Client: The site on the Anopheles protein AGAP000670-PA mixes charged side chains, aromatic rings and exposed backbone. How can a minibinder satisfy them all?

The target is MLRPLALLPSCILRRTTVSVSTRRNTMATDGSGTAPATTPTATDNEYSVAFVTTPDSAVATKLARQLVERKLVACVNIIPGLTSIYSWEDKINEDPEVLMMLKTRTDRVEEVIRFVRESHPYSVAEVIAMPIAAGNPPYLDWIGKTVPKRDG

The starting binder is PPGHEPLPPLEFDSRNERVIVFWDKEGEDGGRKHYKYLRLVFEDPDGNSIFMETDDKDAVLRVMRQILREYPNISEDVRRVLRDAIRVIQ

Backbone model:
């Protein structure tokens, strides 16, 4: 059965969003008990680093510029000379690639992941993120000044 | 990792609108094209958006044709990408 016209909103205002969140929070307390028995401790820091792998520097530069221009990230370091080694279909592959290191607000990470997934030439893009556990305070403050908090 | 083969896009991207079409053609049987993966990204100036991933070319063609009919505020650049993508994929 083909997807009907319901894919488009009746008022043409629907936004399609695909979000993946790996963020974990440790709640400080509630009245029912606060010690998680099995949950790994995750720090829900205000800022996060993300890594994206691209096939070459041209893709990395284009994505980096778009992310910065949209104020989704404060900074992207582009690191050439990456060799990616992995097993696929019972064969070891070695691909030259480029690594992007992104710094942004944690509450914008879902939007960063979505933008990368949409814009990346790989059908399954490598984009992963983790919170920044500690950093130079004026640098972290600069990230926050540069990247607006998510509204909503 | 799966999906590590770069896909050639047809695209247009500006501050307030974009369209991106990726495809991974699997082959052809009797002139019918088969796709392993198709991606459509669309944003118009009014904030409407569509994101679609599928292996069903008829579904993505239908959506692209519907955008051309029903989204009056898209630029000629976006229209050109959609028309070119339809021509290639069908």
């Amino acid at each position: 059965m083909l997807r009907p016209l319901a894919l488009l909103p009746s008022c043409i205002l629907r936004r399609t969003t695909v979000s993946v969140s790996t963020r974990r929070n440790t709640m400080a307390t509630d009245g029912s008990g606060t010690a998680p028995a099995t949950t790994p401790t995750a720090t829900d820091n205000e800022y996060s680093v993300a890594f994206v792998t691209t096939p070459d520097s041209a893709v990395a530069t284009k994505l980096a510029r778009q992310l910065v221009e949209r104020k989704l990230v404060a900074c992207v370091n582009i690191i050439p000379g990456l060799t990616s080694i992995y097993s696929w279909e019972d064969k070891i592959n070695e691909d030259p690639e480029v690594l992007m290191m992104l710094k942004t607000r944690t509450d914008r990470v879902e939007e960063v992941i979505r933008f990368v997934r949409e814009s990346h030439p790989y059908s399954v893009a490598e984009v992963i993120a983790m919170p920044i556990a500690a950093g130079n305070p004026p640098y972290l403050d600069w990230i926050g000044k540069t990247v607006p908090k998510r509204d909503g | 990792p799966p999906g590590h083969e770069p896909l050639p896009p047809l695209e247009f991207d500006s501050r307030n609108e974009r369209v991106i079409v990726f495809w991974d053609k699997e082959g052809e049987d009797g002139g019918r094209k088969h796709y392993k993966y198709l991606r459509l990204v669309f944003e118009d100036p009014d904030g409407n958006s569509i994101f679609m991933e599928t292996d069903d070319k008829d579904a993505v063609l239908r959506v692209m044709r519907q955008i051309l009919r029903e989204y009056p505020n898209i630029s000629e650049d976006v229209r050109r990408v959609l028309r070119d993508a339809i021509r290639v994929i069908q």

Consultant: It must replace the water around polar groups with suitable partners while covering the rings. Every structure and outcome here is computed, not measured.

Client: What happens with Asn48Trp and Gln66Ile in the binder?

Consultant: Asn48, on the fourth strand, has no steady contact, while helical Gln66 rests against target Leu5. Predicted binding is weaker. No reliable pose emerges, so the cause is unclear.

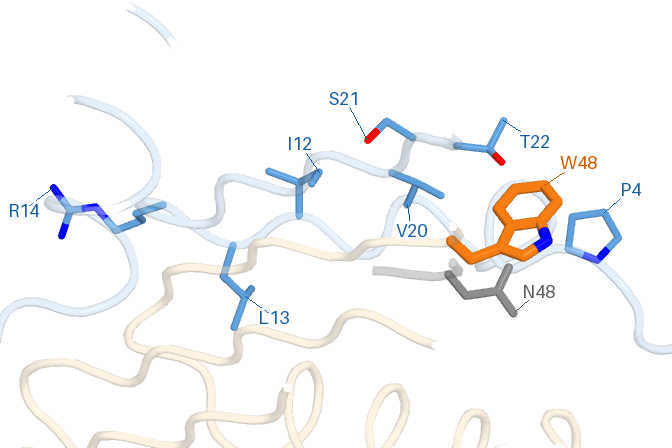
Asn48Trp near target Ile12, Leu13 and Arg14, with the old side chain gray, the new orange and target residues blue. Dashes in these pictures mark polar contacts in a single prediction; only those that persist from model to model count as bonds in the text.

Client: How about Pro2Ile with Glu53Lys?

Consultant: Pro2, in the N-terminal loop, lies against target Trp88, and fourth-strand Glu53 forms a salt bridge with target Arg117. Predicted affinity decreases. The pose is uncertain, but lysine facing arginine could turn attraction into repulsion.

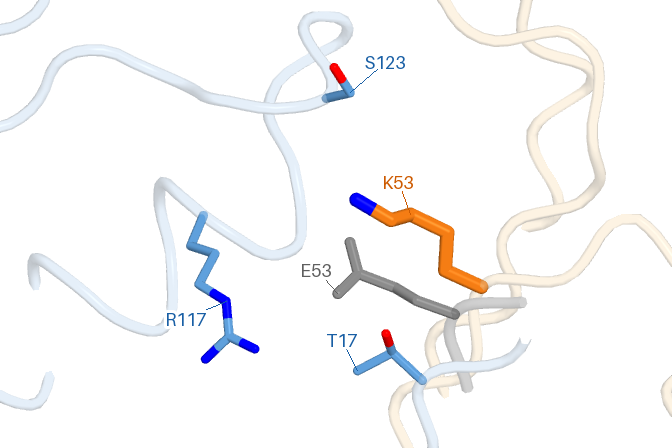
Glu53Lys with target Thr17, Arg117 and Ser123.

Client: And His4Phe with Arg18Trp?

Consultant: Loop residue His4 touches target Tyr122. Second-strand Arg18 pairs with the target's Glu118, hydrogen-bonds to Ser119 and contacts Phe115, though near positive Arg70 and Arg114. This variant is predicted to bind far worse. Its placement is unresolved, but tryptophan cannot keep the salt bridge, which may contribute.

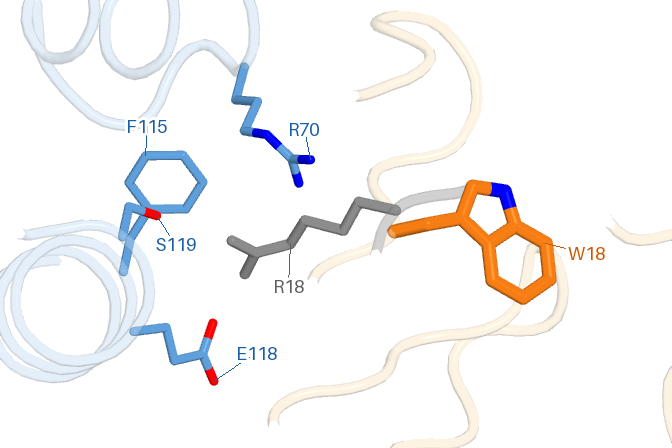
Arg18Trp overlaid on the earlier pose, with target Arg70, Phe115, Glu118 and Ser119.

Client: What about Phe51Lys and Tyr71Leu?

Consultant: Phe51, on the fourth strand, covers target Arg117 and Glu118; loop residue Tyr71 has no steady partner. Predicted affinity is much lower, with no dependable pose. Charged side chains have nonpolar stems, which a ring may cover better than lysine does.

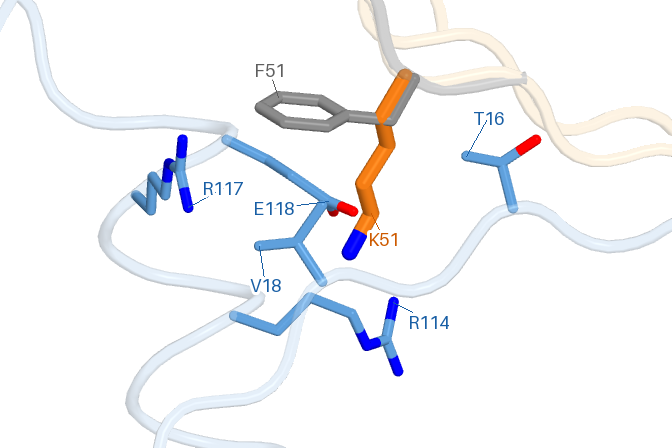
Phe51Lys overlaid on the earlier pose, with target Arg114, Arg117 and Glu118.

Client: Suppose Arg39Asn accompanies Asn48Trp?

Consultant: From the third strand, Arg39 hydrogen-bonds to the target backbone at Arg117, Glu118, His120 and Tyr122. Asn48 has no regular partner. The pair is predicted to impair binding severely. No convincing complex forms, and asparagine is probably too short to span those backbone groups.

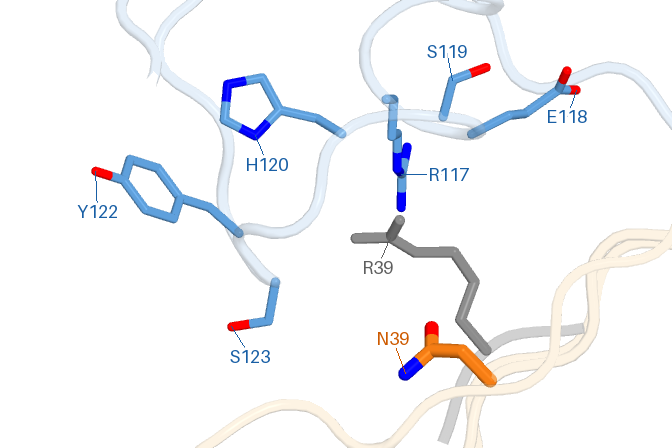
Arg39Asn overlaid on the earlier pose, with target Arg117, Glu118, His120 and Tyr122.

Client: What do Ile20Lys and Phe22Asn do?

Consultant: Both second-strand residues sit against target Ser119, and Phe22 also meets His120 and Pro121. Predicted binding is much weaker. The new contacts are unknown, but two polar replacements plausibly spoil a close-fitting nonpolar patch.

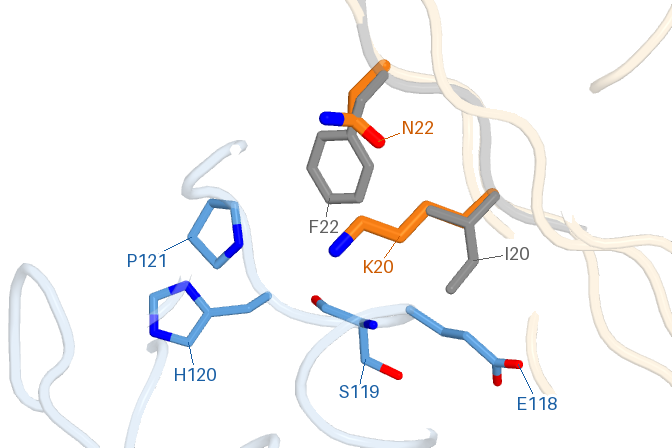
Ile20Lys and Phe22Asn overlaid on the earlier pose, with target Ser119, His120 and Pro121.

Client: How does His4Tyr fare with Arg62Met?

Consultant: His4 contacts target Tyr122, while helical Arg62 makes no lasting contact. Predicted affinity drops sharply, and the pose is unreliable. As with phenylalanine, a larger ring may fit position 4 poorly, though both came with another substitution.

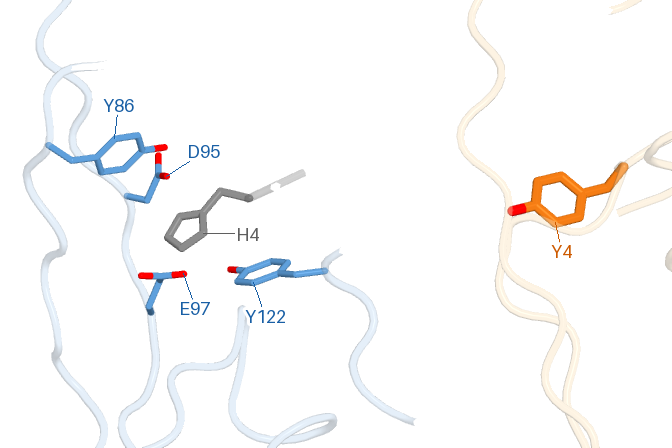
His4Tyr overlaid on the earlier pose, with target Tyr86, Glu97 and Tyr122.

Client: And Asp13Ser with Asn48Pro?

Consultant: First-strand Asp13 hydrogen-bonds to the target's Gln66 and pairs with its Arg70; Asn48 lacks a steady partner. This variant is predicted to bind worse. Without a trustworthy pose, I can only suggest that the lost charge matters, or that proline strains the strand.

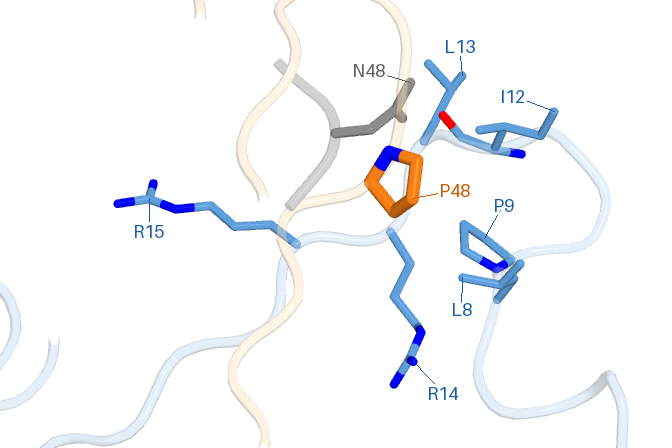
Asn48Pro overlaid on the earlier pose, with target Ile12, Leu13 and Arg14.

Client: What about Met52Ile and Arg69Glu?

Consultant: Neither fourth-strand Met52 nor helical Arg69 consistently touches the target. Predicted affinity is lower. There is no firm pose, and the contacts offer no explanation.

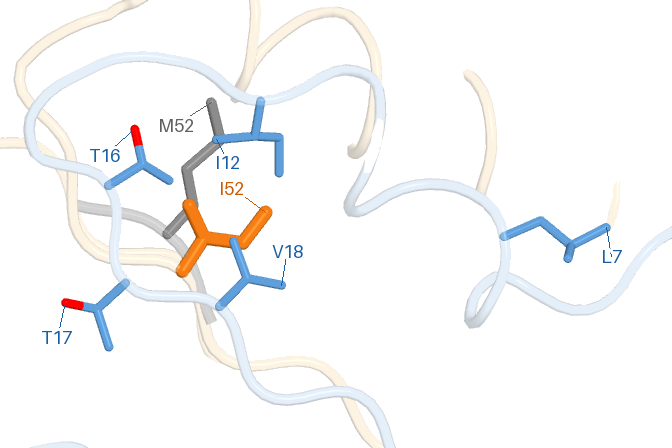
Met52Ile with target Ile12, Thr16, Thr17 and Val18.

Client: Take Arg39Asp with Tyr71Met.

Consultant: Arg39 supplies that cluster of hydrogen bonds to the target backbone, whereas Tyr71 has no stable contact. Predicted binding is far weaker, with the placement undetermined. Like asparagine, aspartate lacks arginine's reach, and it cannot donate hydrogen bonds to carbonyls, which may explain the loss.

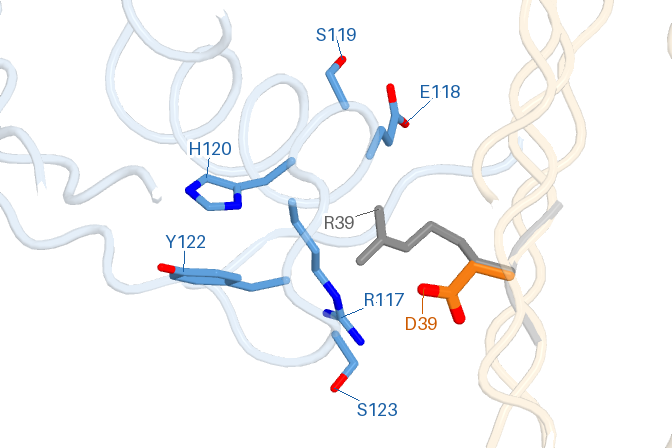
Arg39Asp overlaid on the earlier pose, with target Arg117, Glu118, His120 and Tyr122.

Client: How about Pro2Arg and Pro6Arg?

Consultant: In the N-terminal loop, Pro2 meets target Trp88, and Pro6 meets target Pro55 and Tyr122. Predicted affinity increases, so this replaces the starting binder as the working design. Arg2 still lies against Trp88. Arg6 touches the target's Pro55 and Pro121 and forms a salt bridge with Asp56. That bridge may outweigh a lost backbone hydrogen bond between binder Gly3 and target Ser123, though neither arginine is assessed alone.

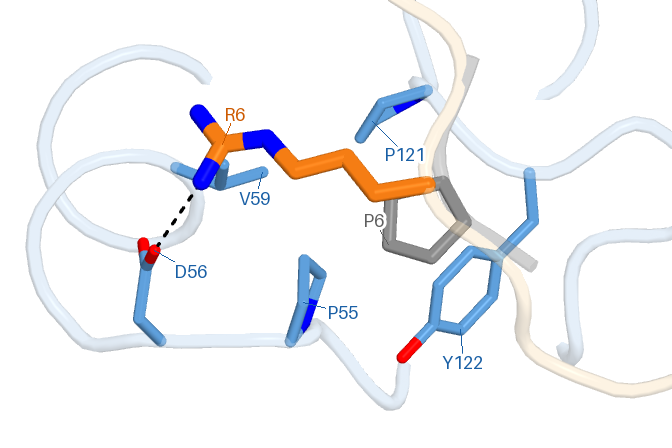
Pro6Arg with target Pro55, Asp56, Pro121 and Tyr122.

Client: What do Pro9Ser and Ile50Thr do to that design?

Consultant: Pro9, on the first strand, and Ile50, on the fourth, have no steady target contacts. The pair is predicted to improve binding and joins the working design. The new residues have none either, but the pose shifts. Binder Pro1 now touches target Ser123, binder Arg2 gains a backbone hydrogen bond with it, and binder Leu7 stops packing against target Pro121. Any benefit is presumably indirect.

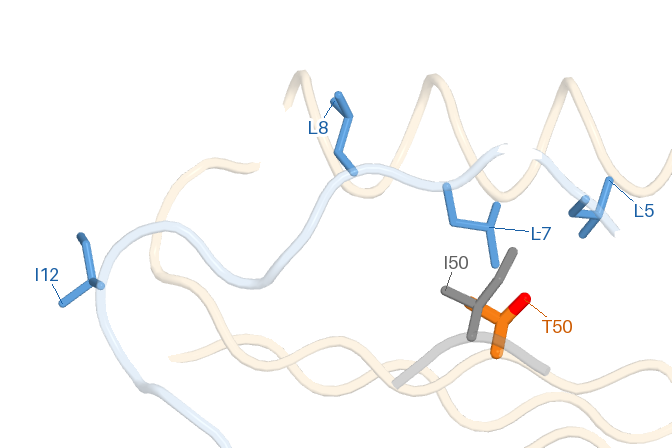
Ile50Thr with target Leu5, Leu7, Leu8 and Ile12.

Client: And Pro1Gly with His4Lys?

Consultant: At this stage Pro1 rests on target Ser123, and His4 on target Tyr86 and Tyr122. Predicted binding is stronger, and the working design takes both. Gly1 only grazes target Trp88, while Lys4 keeps both tyrosine contacts and adds a salt bridge to target Glu97. As the pose shifts, binder Gly3 regains its bond to Ser123 and Arg2 loses its own. Lysine probably suits this spot because its stem lies along the rings while its tip reaches the acid, though glycine may contribute.

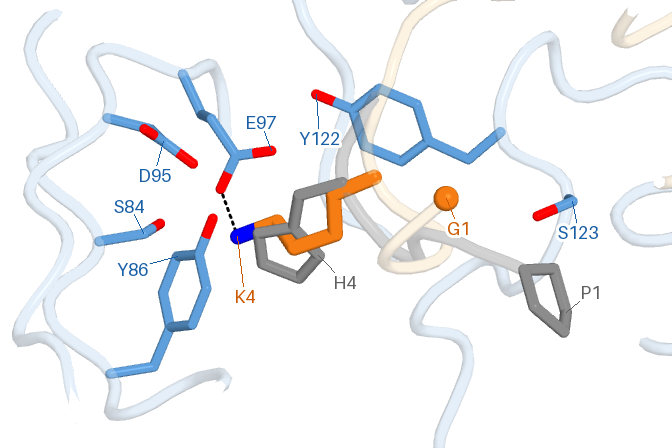
His4Lys and Pro1Gly with target Tyr86, Glu97, Tyr122 and Ser123.

Client: What about Glu5Gln with Phe22Asn?

Consultant: Loop residue Glu5 brushes target Pro121 and Tyr122, and Phe22 covers target Ser119, His120 and Pro121. Predicted affinity decreases. Gln5 remains peripheral, and Asn22 has no steady contact. In the shifted pose, binder Arg6 leaves Pro121, Ile20 leaves Ser119, and Arg39 loses its bond to target Glu118. The ring therefore seems to help seat its neighbours.

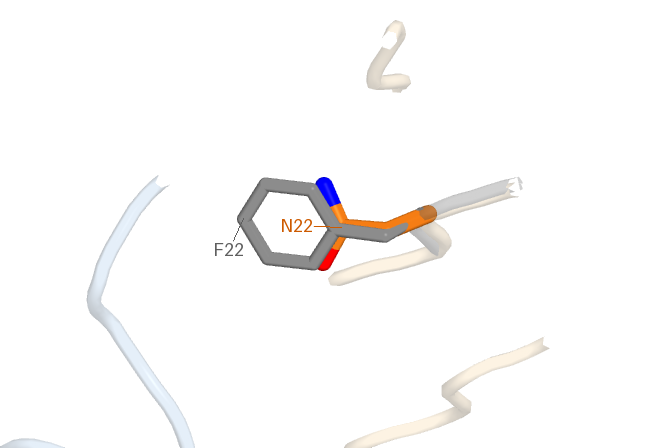
Phe22Asn, with the old binder overlaid on the new pose and no target residue near enough to draw.

Client: And if Arg18Leu accompanies Phe22Asn?

Consultant: Arg18 engages target Phe115, Glu118 and Ser119, close to where Phe22 packs. The variant is predicted to bind much worse, with no credible pose. Leucine, like tryptophan, forfeits the salt bridge, which may compound the loss of the ring.

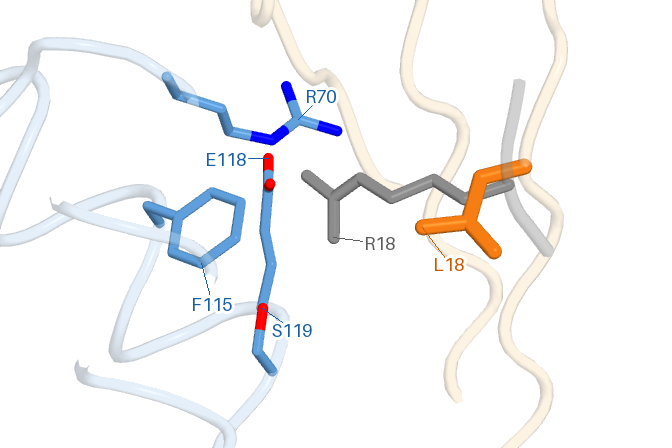
Arg18Leu overlaid on the earlier pose, with target Arg70, Phe115, Glu118 and Ser119.

Client: How do Lys4Tyr and Ile20Ala fare?

Consultant: Lys4 contacts target Tyr86, Tyr122 and Glu97, and Ile20 touches target Ser119. Predicted affinity is far lower. Neither replacement holds a steady contact. The pose moves, breaking binder Gly3's bond to target Ser123 and Arg6's contact with target Pro121. Likely causes are the lost charge and alanine's short reach, which this pair cannot separate.

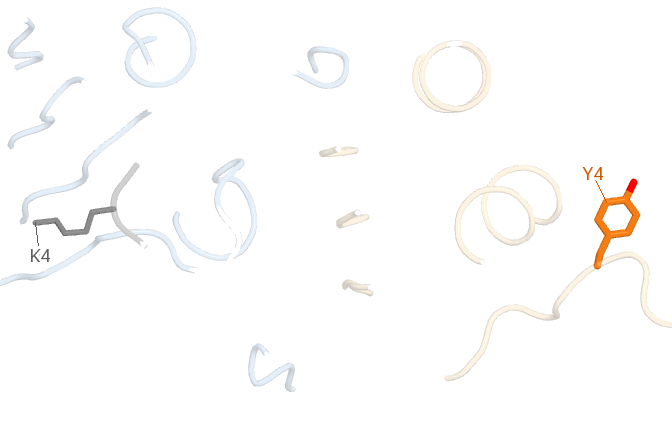
Lys4Tyr, with the old binder overlaid on the new pose and no target residue near enough to draw.

Client: Which design is best overall?

Consultant: The working design carrying Pro1Gly, Pro2Arg, His4Lys, Pro6Arg, Pro9Ser and Ile50Thr. Its predicted binding is far stronger than the starting binder's, and its interface is modelled with confidence.

Its sequence is GRGKERLPSLEFDSRNERVIVFWDKEGEDGGRKHYKYLRLVFEDPDGNSTFMETDDKDAVLRVMRQILREYPNISEDVRRVLRDAIRVIQ

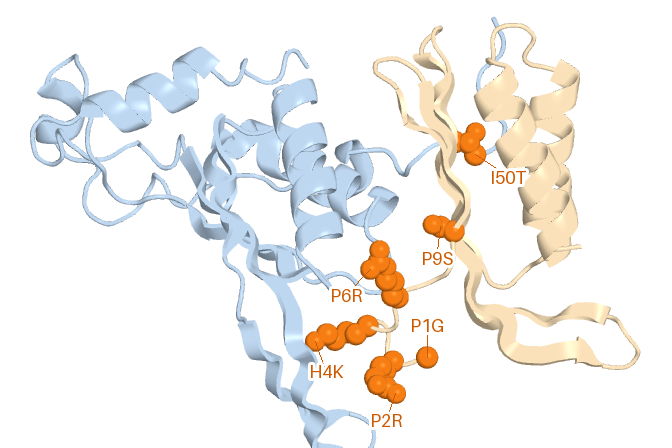
The final complex, with the target pale blue, the binder pale orange and side chains that differ from the start as orange spheres.

Client: So what does this target want?

Consultant: The predictions favor a binder sheet against target residues 117 to 123. Binder Arg39 reaches the backbone there, Arg18 pairs with Glu118, and Ile20, Phe22 and Phe51 provide nonpolar cover. Around them, binder acids at 11, 43 and 53 meet target Lys62, Arg70 and Arg117, and Asp13 bonds to target Gln66.

In the binder's loop, they favor long positive side chains at 4 and 6, facing target Glu97 and Asp56, with Arg2 on target Trp88 and backbone hydrogen bonds from Gly3 and Leu7.

They argue against short residues at binder position 39, uncharged ones at 18, larger rings at 4, small or polar replacements at 20, 22 and 51, and charge reversal at 53. Because the substitutions all come in pairs, each single-position preference remains an inference.